Student: The target is the bacterial RNA-binding protein KhpA: MSELVKLLVEELVTDKDAVKIDQTRSGEYEVIKIIVAEEDKGRIIGKNGKIAKSIRALARVSAIKQGKKVLVEIV

The starting nanobody is: EVQLVESGGGLVQPGRSLTLSCAASGSTSALHVMGWYRQAPGKQRELVAAIVLSVTDYADSVKGRFTISRDNAKNSIYLQMNSLRPEDTALYYCARDDDDVEGADYWGQGTQVTVSS

Here is the predicted structure of the unmutated complex.
């Protein structure tokens, strides 16, 4: 789950070395925190949140495959 | 606006191959998560494959046999299905997941794949 999300985020940022993905379990949820360089935050959130929506959708599709629920935070 | 139209299904013998196509109309982007799902009679719908940009994901039951791909110029995704088995028999439909709170994913009407002797 986090590996696929990391691959997607790395395709979308300019500073790949700053990308960090933390995955933890909180109750019945897997919580994925996505950390990017400050200059990449605007690109990730994007106008109308298109990039953030894409990242959340990938995480959700992957979580459904594994029978899990997921929350995605972009920090 | 967005319409998804599947094609390429049919009746084939075990071990043969098929290629499914899904043409999207309307506003599309390589950032949309698109995928193939299937549902056999009496079973729940399951993910077969998904693609966004260059990232792909597959159900374990199809890894190594099925390949999802995308042609952005044609607004289309494809599913190459090799080494087909009777267990692959299902209605296959194309979908787009926009991560809407209400789950307003777009779905095609489906194309039937039947693998039988």
């Amino acid at each position: 789950m986090s590996e696929l999300v990391k691959l997607l985020v790395e395709e979308l940022v300019t500073d790949k070395d700053a990308v960090k993905i933390d995955q933890t379990r909180s109750g019945e949820y897997e919580v994925i925190k996505i950390i990017v360089a400050e200059e990449d935050k605007g690109r990730i959130i994007g106008k109308n949140g298109k990039i953030a929506k894409s990242i959340r959708a990938l995480a959700r599709v992957s979580a459904i495959k594994q029978g899990k629920k997921v929350l995605v935070e972009i920090v | 606006e967005v319409q998804l139209v599947e094609s390429g299904g049919g009746l084939v013998q075990p071990g043969r191959s098929l290629t499914l196509s899904c043409a999207a109309s309307g506003s599309t982007s390589a950032l949309h998560v698109m995928g193939w799902y299937r549902q056999a009679p009496g079973k729940q719908r399951e993910l077969v494959a998904a693609i966004v940009l260059s990232v792909t994901d597959y159900a374990d039951s199809v890894k190594g046999r099925f390949t999802i791909s995308r042609d952005n110029a044609k607004n289309s995704i494809y599913l190459q299905m090799n080494s087909l088995r009777p267990e692959d028999t299902a209605l296959y439909y194309c979908a787009r997941d926009d991560d809407d709170v209400e789950g307003a994913d777009y779905w095609g009407q489906g194309t039937q794949v039947t693998v039988s002797s």

Tutor: All the structures and binding outcomes here are computed, not measured.

Student: Would swapping the binder's Leu31 to Trp and Val33 to Leu tighten or loosen its grip on the target?

Tutor: Loosen it greatly, by prediction. In CDR1, Leu31 starts against target Leu12, its backbone hydrogen-bonded to target Ser54, while Val33 meets target Ala57 and Leu58. Enlarging both may crowd that surface, but the design cannot be placed reliably. The starting sequence remains our template, which changes only when a design beats it.

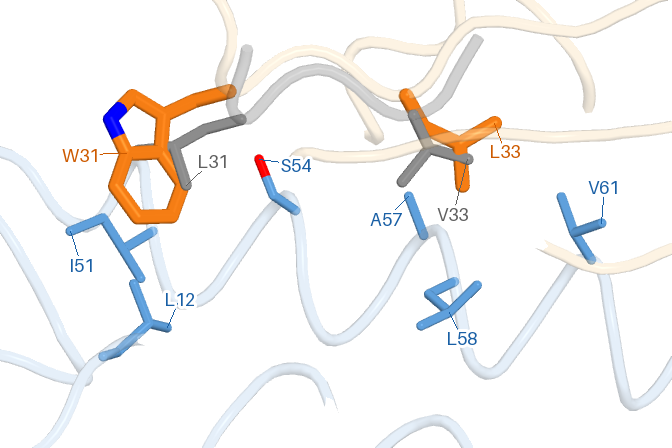
Leu31 to Trp and Val33 to Leu near target Leu12, Ala57 and Leu58, with old side chains gray, new ones orange and target residues blue. In every panel, a dashed line is a polar contact in that particular model; the text follows the consensus of the predictions, so the two can differ.

Student: True or false: Ser29 to Asp, Asp57 to Leu and Asp105 to Phe would cost some binding.

Tutor: False; it gains predicted binding and becomes the template. Ser29 has no steady partner, whereas Asp29 forms a salt bridge with target Lys50. In CDR2, Leu57 gives up a bridge to target Lys65 but lies against target Leu4, Ser62 and Lys65, and binder Asp60 takes over the charge pairing. Phe105 loses a bridge to target Arg60 and only grazes target Ile64. No single swap can take the credit.

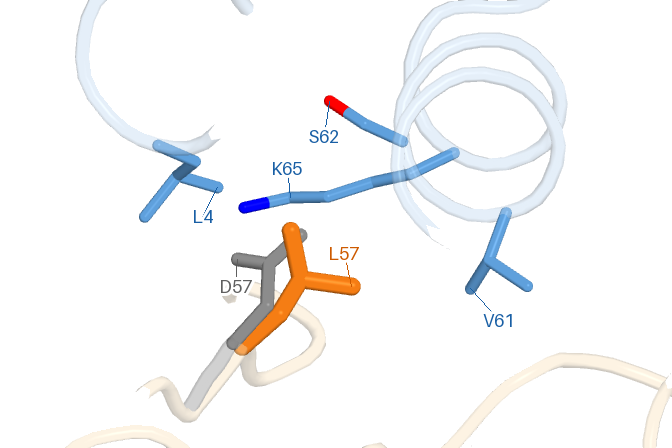
Asp57 to Leu beside target Leu4, Val61, Ser62 and Lys65.

Student: True or false: Asp29 to Tyr with Ala50 to Leu makes a weaker binder.

Tutor: True, it is predicted to be far weaker, with no dependable placement. Tyrosine cannot keep the salt bridge to target Lys50, and leucine may be too large where Ala50 just brushes target Val61.

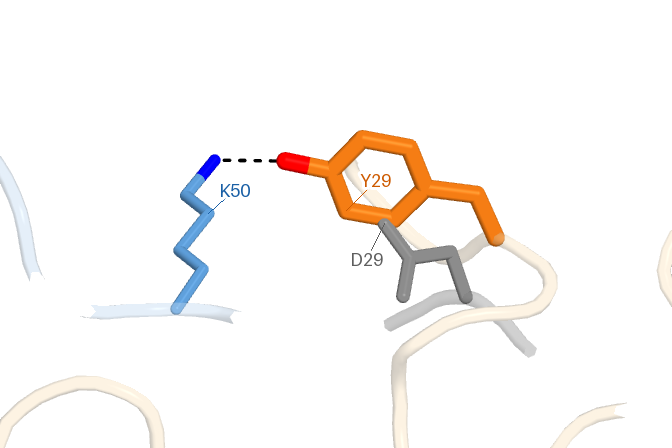
Asp29 to Tyr beside target Lys50.

Student: Do Val33 to Leu, Leu57 to Asp and Phe105 to Tyr make the association less stable?

Tutor: Yes, much less stable in the model, which leaves the new contacts uncertain. Returning a charge to position 57, beside target Leu4, may undo useful nonpolar packing, though the other swaps could contribute.

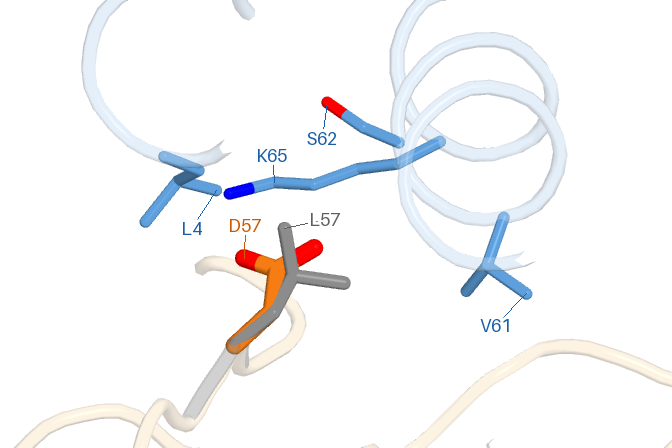
Leu57 to Asp, overlaid on the template's pose, near target Leu4 and Lys65.

Student: Would Ala30 to Arg and Asp98 to Tyr tighten or loosen the grip?

Tutor: Tighten it, the prediction says, so both join the template. Neither position holds a steady target contact before or after, so the contacts don't explain the gain.

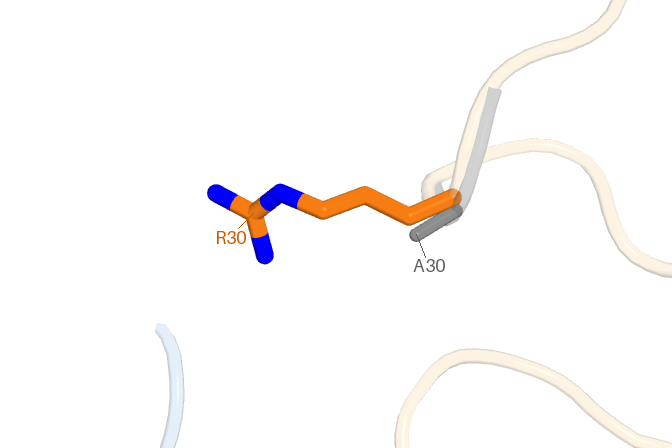
Ala30 to Arg, with no target residue near enough to show.

Student: True or false: Leu31 to Trp with Val52 to Ala would cost binding.

Tutor: True, much predicted binding is lost. Leu31 rests on target Leu12, Lys50 and Ser54; Trp31 rests on target Ile51 and Ser54, and binder Asp29 loses its salt bridge. Ala52 hardly reaches target Leu8 and Leu58, which valine covers, probably leaving a hydrophobic gap.

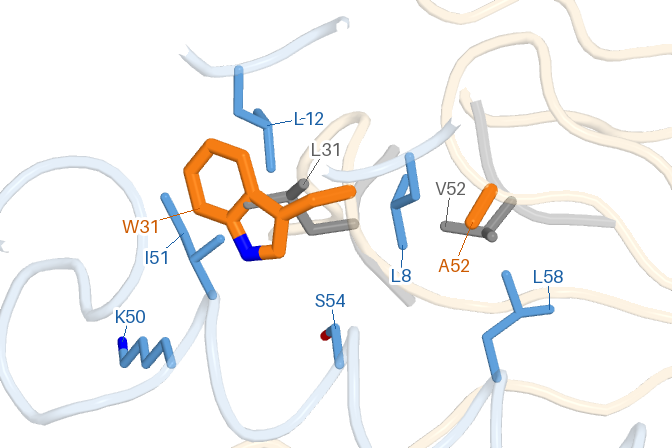
Leu31 to Trp and Val52 to Ala near target Leu8, Leu12, Ile51 and Leu58.

Student: True or false: Leu31 to Trp with Leu53 to Gly weakens the binder.

Tutor: True, its computed binding is far weaker, and no trustworthy arrangement emerges. Glycine removes the side chain lying across target Leu8, Glu11 and Leu12, while tryptophan may again fit poorly.

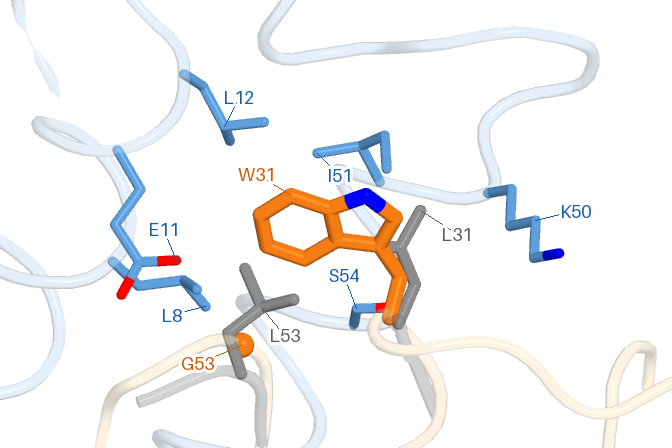
Leu31 to Trp and Leu53 to Gly near target Leu8, Glu11 and Leu12.

Student: Do Leu31 to Trp, His32 to Asn and Val33 to Leu destabilize the association?

Tutor: Yes, it is predicted to be less stable. Trp31 trades target Lys50 for Ile51, Leu33 trades target Leu58 for Val61, and Asn32 merely skims target Lys53. Binder Val52 also loses target Leu58, suggesting that a bulkier CDR1 disturbs neighboring packing.

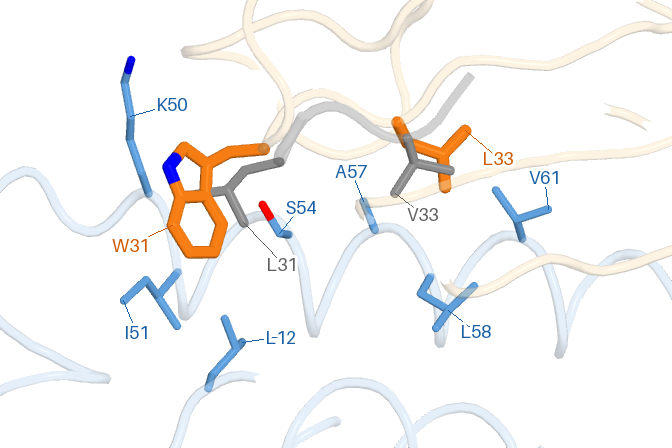
Leu31 to Trp and Val33 to Leu near target Ile51, Leu58 and Val61.

Student: Would Ala50 to Ile and Ser54 to Asn tighten or loosen the grip?

Tutor: Loosen it, in the model. Ile50 meets target Val61 more fully than alanine, but Asn54 loses serine's hydrogen bond to target Glu11, and binder Val33 leaves target Leu58. The added packing apparently cannot cover those losses.

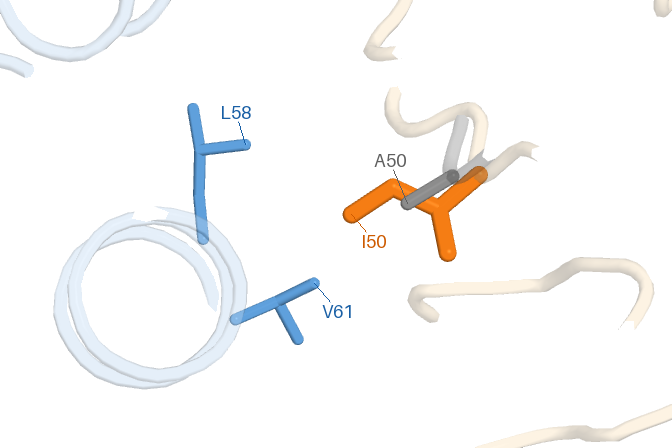
Ala50 to Ile beside target Leu58 and Val61.

Student: True or false: the binder's Ser54 to Thr and Asp97 to Ser would cost binding.

Tutor: True, predicted binding is lost. Threonine keeps a hydroxyl bonded to target Glu11, while Ser97 in CDR3 retains little of aspartate's contact with target Ala57. That loss may matter, or threonine's extra methyl may fit awkwardly.

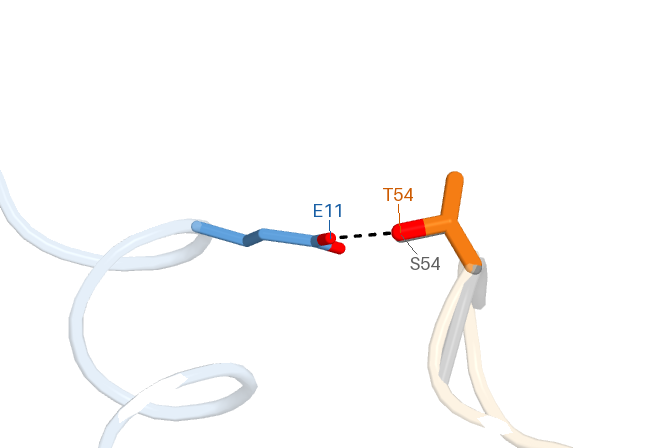
Binder Ser54 to Thr beside target Glu11.

Student: True or false: Val55 to Phe with Asp97 to Val makes a weaker binder.

Tutor: True, far weaker by prediction, with no clear docking position. Val55 nestles among target Leu4, Leu7 and Leu8, where a ring may not fit. Replacing Asp97, next to target Ala57, could also hurt.

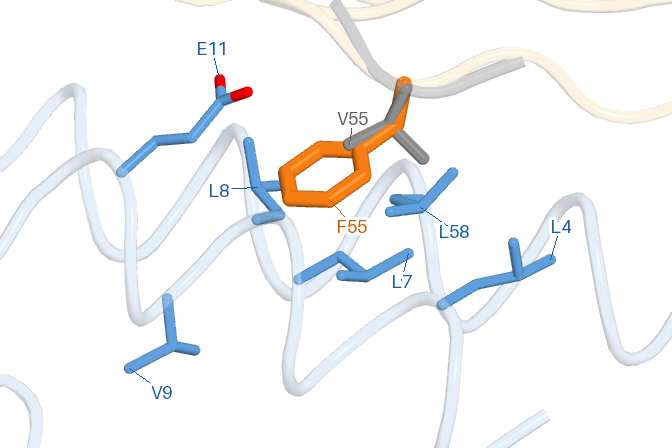
Val55 to Phe, overlaid on the template's pose, near target Leu4, Leu7 and Leu8.

Student: Do Val33 to Leu and Tyr98 to His make the association less stable?

Tutor: No, the modelled association becomes more stable, and this is the new template. Leu33 keeps target Ala57 and Leu58 and extends to target Val61, which binder Leu57 now meets too, though some contacts elsewhere lapse. Position 98 has no steady partner either way. Fuller hydrophobic coverage is a plausible reason, so the earlier losses with Leu33 may reflect its companion swaps.

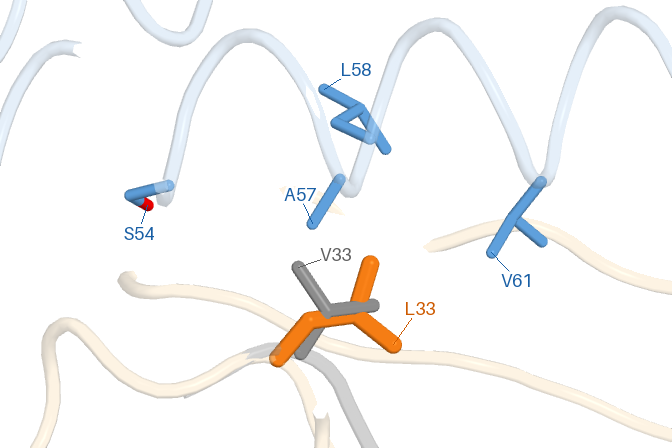
Val33 to Leu beside target Ala57, Leu58 and Val61.

Student: Would Asp29 to Ser, Val52 to Gly and Leu57 to Glu tighten or loosen the grip?

Tutor: Loosen it sharply, by prediction, leaving the binder's position unresolved. The swaps remove the charge facing target Lys50, strip the side chain from beside target Leu8 and Leu58, and put a charge where leucine meets target Leu4 and Val61. Any could be costly.

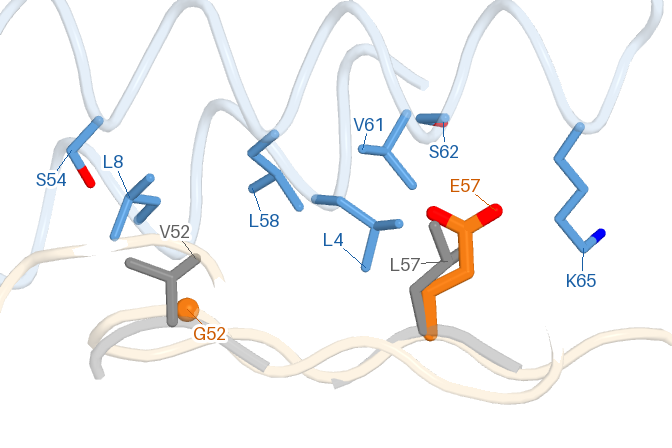
Leu57 to Glu and Val52 to Gly, overlaid on the template's pose, near target Leu4, Leu8, Leu58 and Val61.

Student: True or false: Val55 to Tyr with Tyr58 to Asp would cost binding.

Tutor: True, the computed loss is large. Tyr55 leaves target Leu4 and Leu58 and hydrogen-bonds to target Glu11, while binder Ser54 loses its bonds to that glutamate. Asp58 gains a backbone hydrogen bond to target Lys65, seemingly too little compensation.

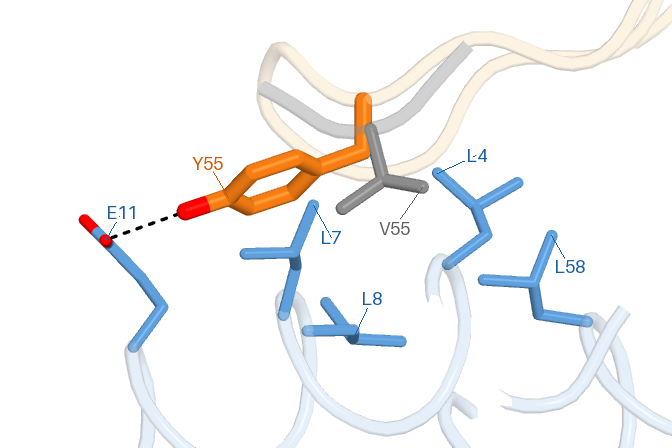
Val55 to Tyr near target Leu4, Leu7, Leu8 and Glu11.

Student: True or false: the binder's Ser54 to Val and His98 to Tyr weaken it.

Tutor: True, it is expected to be far weaker. Valine touches target Glu11 but has no hydroxyl, and serine's side-chain and backbone bonds there disappear. Tyr98 gains a backbone bond to target Lys53 and belongs to an earlier template, so valine is the likelier culprit.

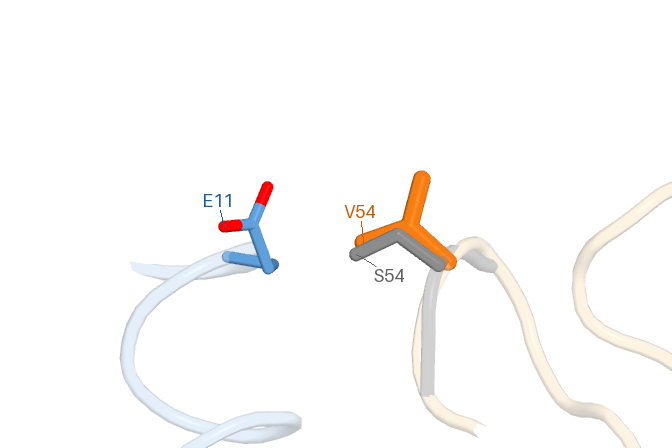
Binder Ser54 to Val beside target Glu11.

Student: Do Val52 to Leu and His98 to Ser make the association less stable?

Tutor: No, predicted stability is about the same, and the template stays. Leu52 keeps target Leu8 and exchanges target Leu58 for Ser54, so a somewhat larger aliphatic side chain seems tolerated. Ser98, like histidine, has no steady partner.

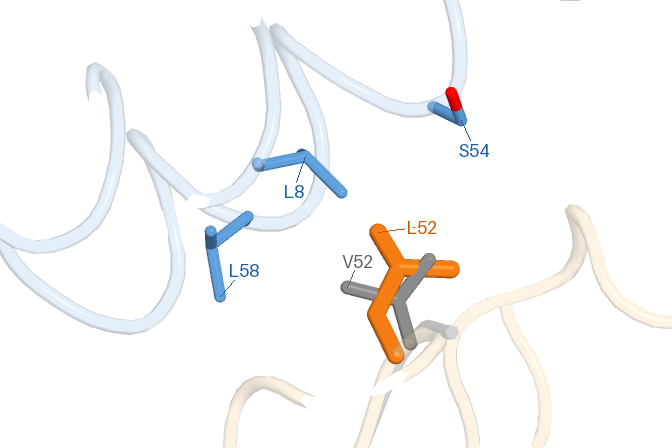
Val52 to Leu beside target Leu8, Ser54 and Leu58.

Student: Would the binder's Leu33 to Thr and Ser54 to Asn tighten or loosen the grip?

Tutor: Loosen it greatly in the model, with no reliable fit. Short, polar threonine probably covers target Ala57, Leu58 and Val61 poorly, and asparagine may again miss the hydrogen bond to target Glu11.

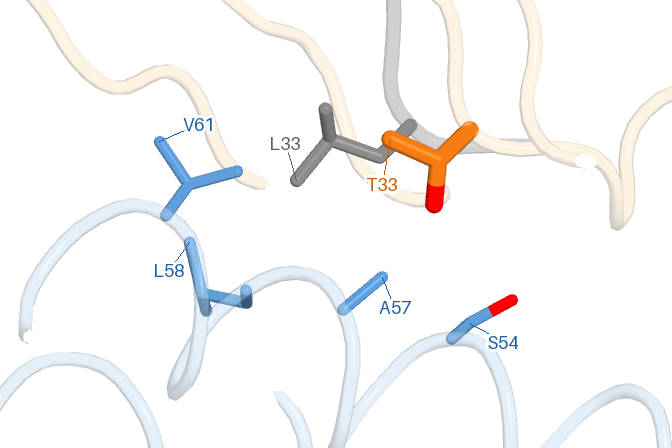
Leu33 to Thr near target Ala57, Leu58 and Val61.

Student: True or false: Leu31 to Gln with Asp99 to Trp would cost binding.

Tutor: True, predicted binding falls. Gln31 keeps the backbone bond to target Ser54 but shifts from target Lys50 to Ile51. Trp99 leans on target Lys50 and Lys53, where aspartate only brushes the latter, yet binder Val55 loses target Leu4. New contact in one loop may come at another's expense.

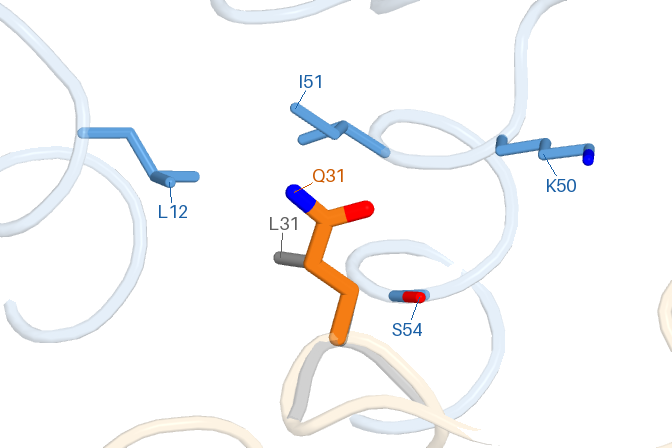
Leu31 to Gln near target Lys50, Ile51 and Ser54.

Student: Which design comes out best?

Tutor: The template carrying Asp29, Arg30, Leu33, Leu57, His98 and Phe105. It is predicted to bind far better than the start, with moderate confidence in its interface: EVQLVESGGGLVQPGRSLTLSCAASGSTDRLHLMGWYRQAPGKQRELVAAIVLSVTLYADSVKGRFTISRDNAKNSIYLQMNSLRPEDTALYYCARDHDDVEGAFYWGQGTQVTVSS

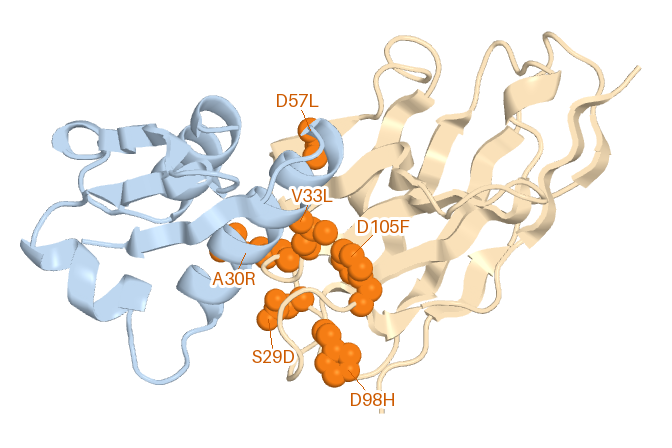
The final complex, with the target pale blue, the binder pale orange and side chains that differ from the start as orange spheres.

Student: What does this target want from a binder?

Tutor: The predictions favor medium-sized aliphatic side chains against its helices. Binder Val52, Leu53 and Val55 cover the leucine-rich patch around target Leu8, while binder Leu33, Leu47 and Leu57 gather around target Val61. They also favor leucine at 31, serine at 54 to hydrogen-bond with target Glu11, and acidic partners for the basic residues: binder Asp29, Asp60 and Glu102 pair with target Lys50, Lys65 and Arg60, respectively.

They disfavor tryptophan at binder position 31, rings at 55, extra bulk at 50, shrinking 52 or 53, replacing Ser54 or Asp97, and acids at 57. Since every design combines swaps, each of these preferences is an inference.